Substitutions in an antibody against Tudor domain-containing protein 7A

The target was the HTH OST-type domain of zebrafish Tudor domain-containing protein 7A: DVELVKKMLRAVLQSSKHGVAMARLQGDYRALTGEMIPFRKFGHDTLESFLRSIPGVVRLERSITGEVMCFAGV

The starting antibody Fv, with heavy (HC) and light (LC) chains each numbered sequentially, was: VH: EVQLVQSGAEVKKPGASVKVSCKASGYSFLNFYWHWVRQAPGQGLEWIGGIIPIVDFSYYRRKFQGRVTMTADTSTSTVYMELSSLRSEDTAVYYCARRAINRDIPEEDYNYWGQGTLVTVSS VL: DVQVTQSPSSLSASVGDRVTITCRSSQSINKDSPYPLLSWYLHKPGKAPQLLIYDASNRYSGVPDRFSGSGSGTDFTLTISSLQPEDFATYYCLQLLRMKYTFGQGTKVEIK

A model of the two together, with the target as the first chain:
């Protein structure tokens, strides 16, 4: 259920003060839910593609080092 | 020191409801996953369910769905568990616990438990 | 539903003994993860449960180094390298999978 996944992503991101690196996001999501973000079930080949499809939940920014950072959406 | 302080012991009759509170001191309330766990006499620990106040989310173990409600009051940093239609099998010590949603805080703050609340259901 | 079974259900040991408790899950904890979501708790009558190990092998803050955890997939182990008088208690593993927490049935450790 994508709405549950979105709500859990909101919990991870809204509880983070400084954003979450995309490389760490699966770990934090799994620590909360006990499973990985199921982006393939939602028709995406990559985690990044899925996250870009839900801008109300997550906002992506590339840091100075080139790392993709995830923040709570507006 | 961080403490989770639970409400006092309760004695209830079958068919009644009980509402147990768990008050957190000294901490941001919203950034935690709050859990309720019980232990009946002679039995092991049993997870009941939990609540994530920051996103208004609750999840209950199937056997308690329809009888349990978990809520939060952010103004008082208190979570509640209400269990209805009580039976003698619900006699147990009920614990609240909190768990960090993410690891932006010191490790020693990841997990705390309340002192427990004895609920006795008897005729 | 996931079932989590501990072994043994109880044991008797002397101070100084090495104690091993196992926890087996009926479903594999995510094989793609670097750390399984399995925790170990200690519980004494009249006291709240105490977290010992999280993520299968990480010792929680303040926990003595005689406690260690290991395992992956379906099989996990808590080891107490040299049992102390304060270690008599009931030990529980706790698994998180798909939003559901499941306790093992417990292992009571009694001191001879």
């Amino acid at each position: 259920d994508v709405e549950l996944v979105k709500k859990m992503l909101r919990a991870v991101l809204q509880s983070s003060k400084h954003g979450v690196a995309m490389a760490r996001l699966q770990g934090d999501y799994r620590a909360l839910t006990g499973e990985m973000i199921p982006f393939r079930k939602f028709g995406h080949d990559t985690l990044e593609s899925f996250l870009r499809s839900i801008p109300g939940v997550v906002r992506l920014e590339r840091s100075i080092t080139g790392e993709v950072m995830c923040f709570a959406g507006v | 020191e961080v403490q989770l302080v639970q409400s006092g012991a309760e004695v209830k009759k079958p068919g009644a409801s009980v509402k147990v509170s768990c008050k957190a001191s000294g901490y941001s309330f919203l950034n935690f996953y709050w859990h309720w766990v019980r232990q009946a006499p002679g039995q092991g620990l049993e997870w009941i369910g939990g609540i994530i106040p920051i996103v208004d989310f609750s999840y209950y173990r199937r056997k308690f769905q329809g009888r349990v409600t978990m809520t939060a009051d952010t103004s008082t940093s208190t979570v509640y568990m209400e269990l209805s239609s009580l039976r003698s099998e619900d006699t147990a010590v009920y614990y609240c616990a909190r768990r960090a949603i993410n690891r932006d805080i010191p490790e020693e703050d990841y997990n705390y438990w309340g002192q427990g609340t004895l609920v006795t259901v008897s005729s | 539903d996931v079932q989590v079974t501990q072994s043994p259900s109880s044991l008797s040991a002397s101070v100084g003994d090495r104690v091993t408790i196992t926890c087996r899950s009926s479903q594999s904890i995510n094989k793609d993860s670097p750390y399984p979501l399995l925790s170990w708790y200690l519980h004494k009558p009249g006291k709240a449960p105490q977290l010992l190990i999280y993520d299968a092998s990480n010792r929680y803050s303040g926990v003595p180094d005689r406690f260690s955890g290991s395992g992956s997939g379906t099989d996990f182990t808590l080891t107490i390298s040299s049992l102390q008088p304060e270690d008599f208690a009931t030990y529980y593993c706790l698994q998180l999978l798909r939003m559901k927490y499941t306790f093992g049935q417990g292992t009571k450790v009694e001191i001879k």

All structures and effects on binding were computed, not measured.

The first mutant, LC L37M, changed a CDR-L1 leucine that lay against target R30, A31 and G34. In the prediction it seemed not to matter for binding, and the starting design remained the running best. Methionine lost G34 but kept R30 and A31, apparently an adequate exchange of similarly sized hydrophobic residues.

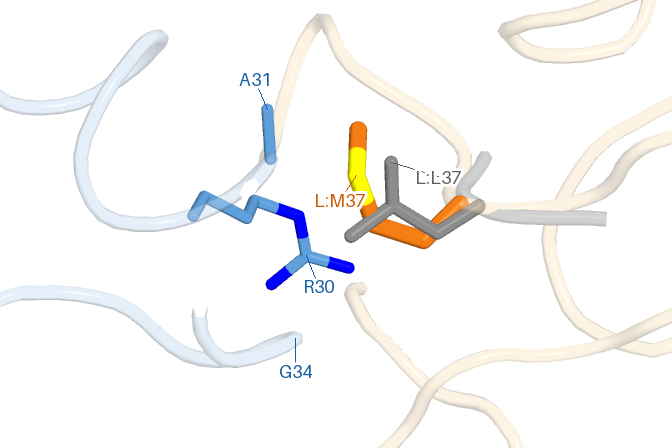
LC L37M beside target R30, A31 and G34, with the old side chain gray, the new one orange and target residues blue. Throughout, dashed lines are the polar contacts of just the one model drawn; only those that persist from model to model count as bonds in the text.

HC V55D replaced a CDR-H2 valine resting on K7, R10 and A11 of a target helix. Predicted affinity decreased sharply relative to the running best. Aspartate made only a backbone hydrogen bond to K7. The nearby positive charges notwithstanding, this spot probably needed nonpolar contact with alanine and the carbon stems of lysine and arginine.

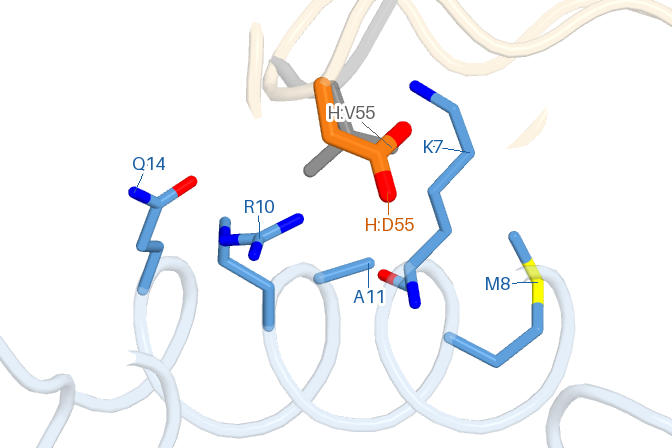
HC V55D beside target K7, R10 and A11.

HC V55F and F57W enlarged that valine and a nearby phenylalanine, which touched target L4, K7 and M8. For this mutant, computed affinity declined steeply. Both new rings lost K7, and HC F55 reached target Q14 while HC I54 lost it, suggesting that added bulk displaced the loop.

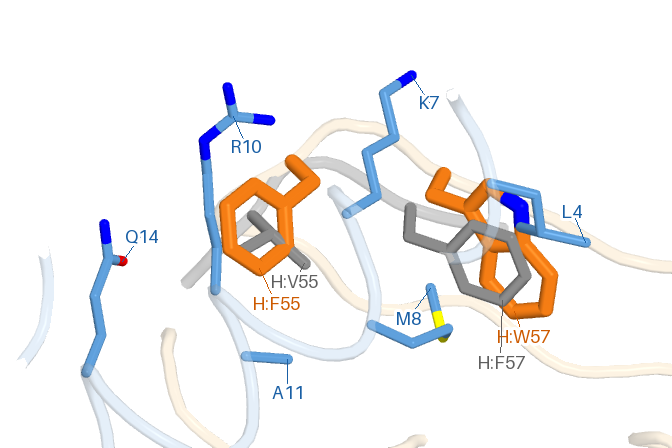
HC V55F and F57W beside target L4, K7, M8, R10, A11 and Q14.

HC V55W, on the same target K7, R10 and A11 patch, came with LC N30V, at a CDR-L1 position that grazed target R30. The result was a far looser predicted binder than the running best. The antibody could not be placed reliably, so crowding by tryptophan was only a guess.

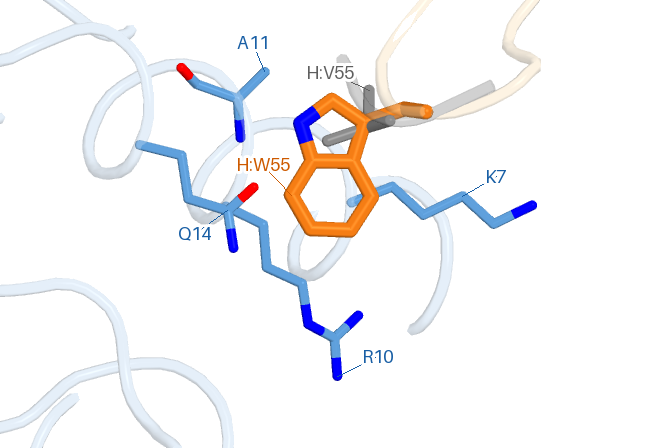
HC V55W with target K7, R10, A11 and Q14.

HC N102H changed a CDR-H3 asparagine that hydrogen-bonded to the backbone and side chain of target S15. It seemed to help predicted binding slightly and became the running best. Histidine hydrogen-bonded to S15, D28 and the V12 backbone, and also lay against S16. The larger polar side chain probably bridged this part of the target more fully.

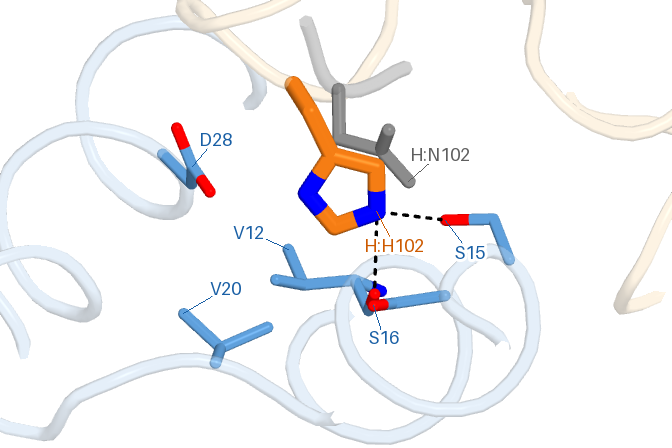
HC N102H beside target V12, S15, S16 and D28.

HC H102R replaced that histidine, while LC L96H changed a CDR-L3 leucine touching target T33 and G34. Predicted affinity increased, and both substitutions were carried forward. Arginine lay along target V12, S16 and D28 and hydrogen-bonded to S15. LC H96 added contact with target L32 and hydrogen bonds to the backbone of A31, T33 and G34. Either substitution could have supplied the gain.

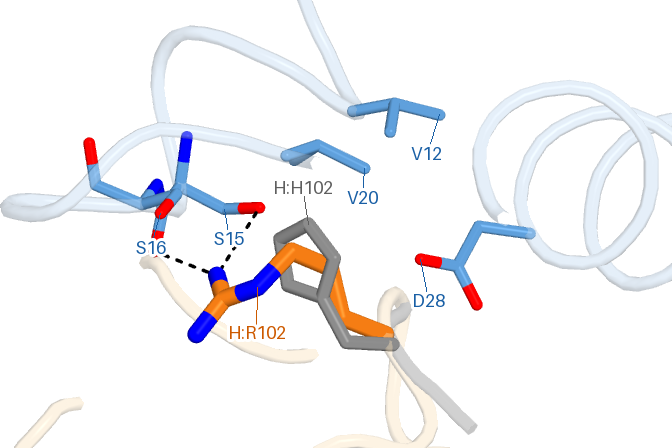
HC H102R beside target V12, S15, S16 and D28.

LC Y35K changed a CDR-L1 tyrosine whose backbone hydrogen-bonded to target R30. Modelled affinity held steady, and tyrosine stayed. Lysine made the same bond, which plausibly depended little on the side chain.

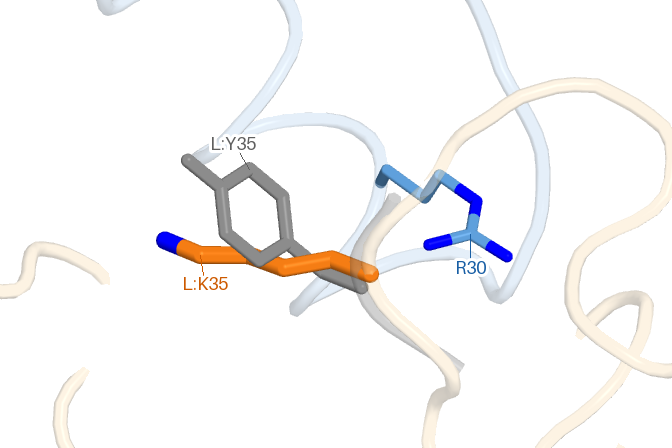
LC Y35K beside target R30.

HC V55Y put tyrosine in place of the valine on target K7, R10 and A11. This mutant was predicted to bind far more loosely than the running best. Tyrosine hydrogen-bonded to Q14 and the backbone of R10 and A11, but lost K7, while HC I54 lost target A11 and Q14. New hydrogen bonds apparently could not repay the disturbed fit.

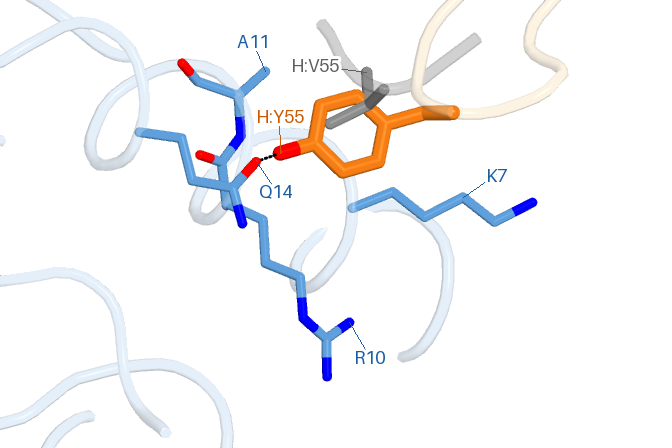
HC V55Y beside target K7, R10, A11 and Q14.

The next mutant combined HC I54T, V55Y and R102D with LC P36Q. Next to the valine, the isoleucine had touched target A11, Q14 and S15. The arginine had spanned V12, S15, S16 and D28, and the proline had skimmed R30. Together they seemed to hurt predicted binding badly. No dependable complex emerged, though lost CDR-H2 packing and an acid near target D28 were plausible liabilities.

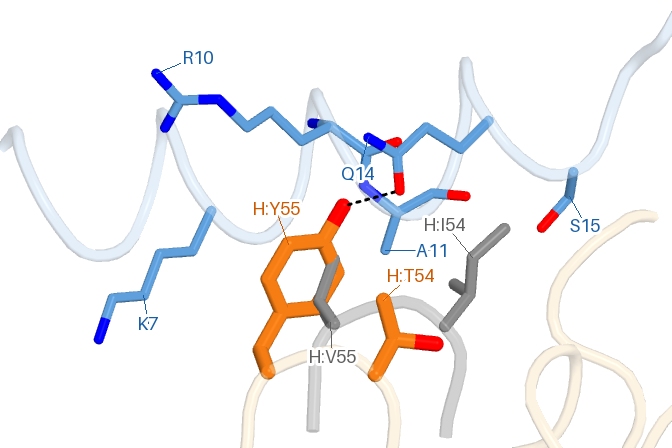
HC V55Y and I54T with target K7, R10, A11, Q14 and S15.

HC Y33T and E108K came with LC I29L and H96L. The CDR-H1 tyrosine had touched target L32, the glutamate had no lasting contact, the isoleucine had grazed R30, and the histidine had bonded to the backbone of A31, T33 and G34. Predicted affinity was maintained, and none was kept. HC T33 and LC L96 made only faint contact, but LC L29 and N30 gained backbone hydrogen bonds to target R30, perhaps compensating.

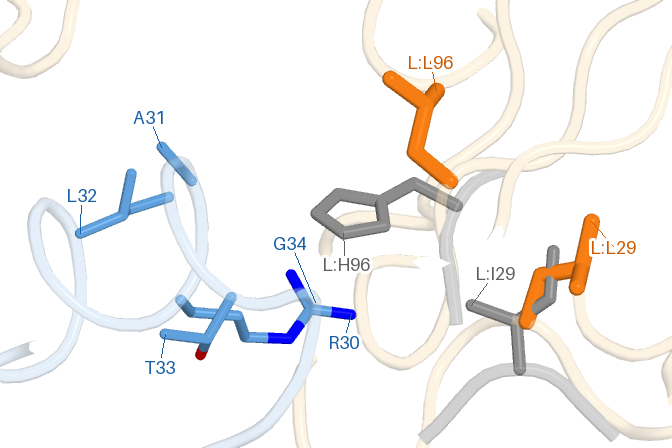
LC H96L and I29L beside target R30 through G34.

LC H96F changed that backbone-binding histidine alone. Computed affinity held steady, so histidine remained. Phenylalanine covered target L32, T33 and G34 without hydrogen bonds, suggesting that those bonds were dispensable and, indirectly, that HC R102 mattered more to the earlier joint gain.

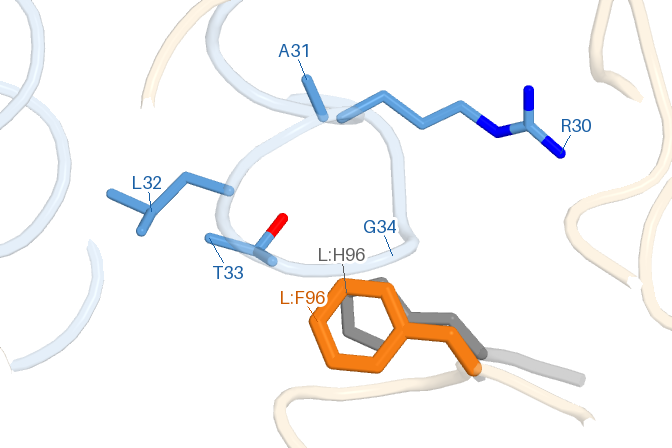
LC H96F beside target A31, L32, T33 and G34.

HC Y33T, R99K and P106G came with LC D32F. The tyrosine had touched target L32 and the CDR-L1 aspartate target M36, while neither CDR-H3 residue had a stable contact. The result was a tighter predicted binder and became the running best. HC K99 hydrogen-bonded to the target A31 backbone, HC T33 only brushed target L32, and HC G106 and LC F32 made no lasting contact. The lysine's bond or a more flexible CDR-H3 might have helped, but no substitution was isolated.

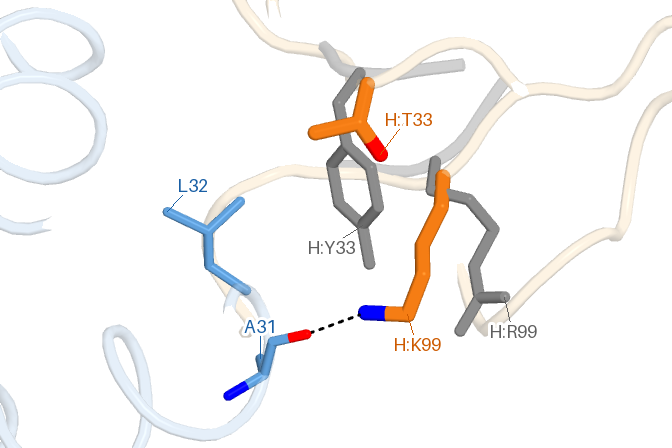
HC Y33T and R99K beside target A31 and L32.

HC V55I and S58A were combined with LC S33G and Y101F. The valine sat on its helix patch, HC S58 had no steady partner, LC S33 hydrogen-bonded to target R30, and LC Y101 grazed target A31. The set seemed not to matter for predicted binding and was not kept. Isoleucine preserved the contacts with target K7, R10 and A11, probably because it is branched and nonpolar like valine. Glycine gave up the R30 bond with no evident net cost.

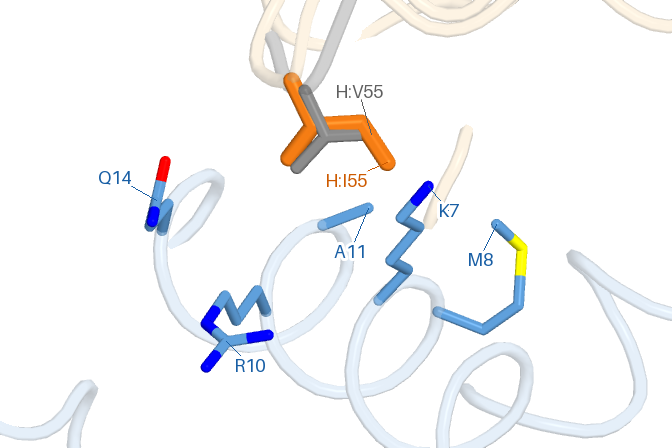
HC V55I beside target K7, R10 and A11.

LC P36A changed the CDR-L1 proline that skimmed target R30. Modelled affinity was maintained, leaving the running best unchanged. Alanine touched R30 just as lightly, so the rigid ring appeared unnecessary.

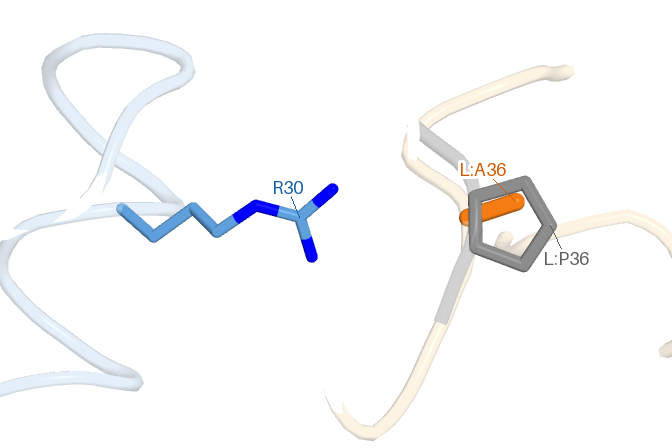
LC P36A beside target R30.

HC T33Y, HC R102N and LC H96L restored starting residues, alongside HC D104E. The threonine had brushed target L32, the arginine had spanned V12, S15, S16 and D28, the histidine had touched T33 and G34, and the aspartate had sat near the like-charged D28. For this mutant, predicted affinity declined. Tyrosine regained L32, leucine still touched T33 and G34, and glutamate formed a salt bridge with target R24 while staying near D28. Asparagine hardly reached the arginine's partners, a likely but unproven cause of the loss.

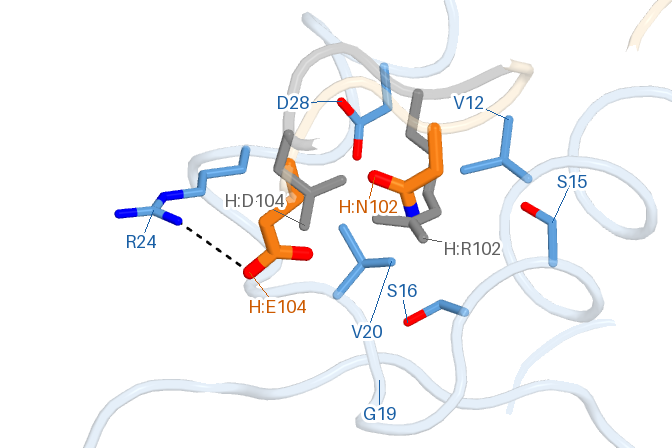
HC R102N and D104E beside target V12, S15, S16, R24 and D28.

HC F57W alone enlarged the ring on target L4, K7 and M8. The mutant was predicted to bind about as tightly as the running best, which kept phenylalanine. Tryptophan held the same contacts, pointing to HC V55F as the likelier problem in their earlier pairing.

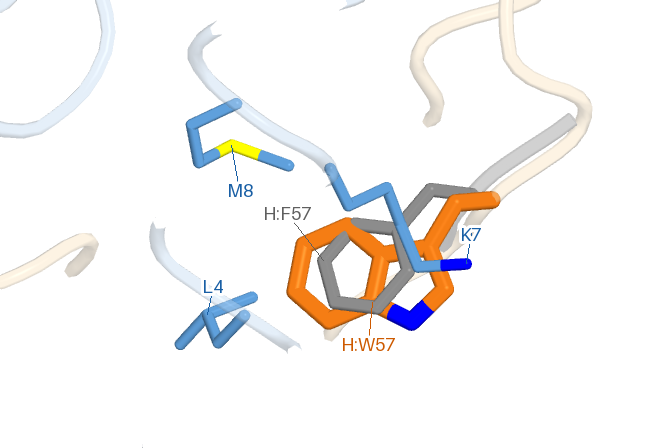
HC F57W beside target L4, K7 and M8.

HC S28T, D104G and Y110F came with LC I29L. The serine and tyrosine had no stable contacts, the aspartate sat near target D28, and the isoleucine's backbone hydrogen-bonded to target R30. They seemed to hurt predicted binding slightly and were not kept. Glycine removed the like-charge pairing, and HC R102 gained a salt bridge to target D28 but lost its hydrogen bonds to S15. LC L29 also lost the R30 bond, and these losses may have narrowly outweighed the gains.

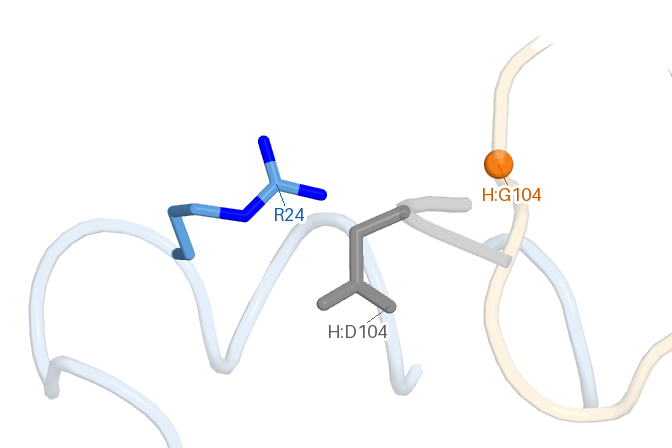
HC D104G beside target R24.

The overall best design carried HC Y33T, R99K, N102R and P106G with LC D32F and L96H. It had a confidently modelled interface and was predicted to bind far better than the start: VH: EVQLVQSGAEVKKPGASVKVSCKASGYSFLNFTWHWVRQAPGQGLEWIGGIIPIVDFSYYRRKFQGRVTMTADTSTSTVYMELSSLRSEDTAVYYCARKAIRRDIGEEDYNYWGQGTLVTVSS VL: DVQVTQSPSSLSASVGDRVTITCRSSQSINKFSPYPLLSWYLHKPGKAPQLLIYDASNRYSGVPDRFSGSGSGTDFTLTISSLQPEDFATYYCLQHLRMKYTFGQGTKVEIK

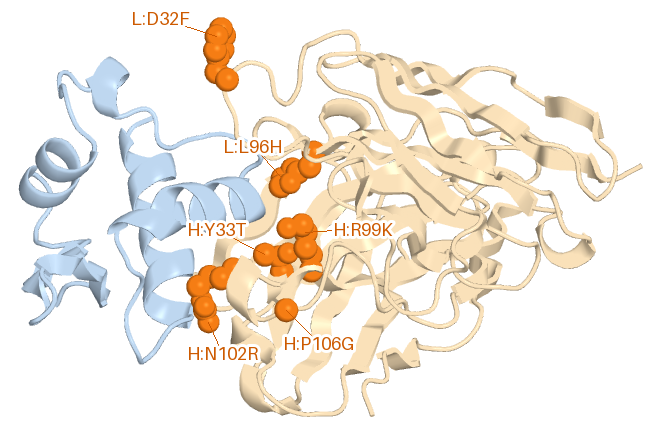
The final complex, with the target pale blue, the binder pale orange and side chains that differ from the start as orange spheres.

The predictions favored a hydrophobic CDR-H2, with HC I52, I54, V55 and F57 lying along the target helix from L4 to S15. HC 55 needed a compact, branched side chain, valine or isoleucine, whereas HC 57 accepted phenylalanine or tryptophan. In CDR-H3 they favored a large polar residue at HC 102, histidine or, in the best design, arginine, spanning target V12, S15, S16 and D28. HC K99 bonded to target A31 nearby, though its own contribution was unresolved.

The LC held target R30, T33 and G34 largely through backbone hydrogen bonds from LC 29, 35, 98 and 99, and tolerated the single substitutions tried at LC 35, 36, 37 and 96. The predictions argued most strongly against aspartate or an aromatic ring at HC 55, and more tentatively against shortening HC 102 to asparagine or aspartate. Extra hydrogen bonds or salt bridges were no guarantee of better predicted binding when existing contacts were lost along the way.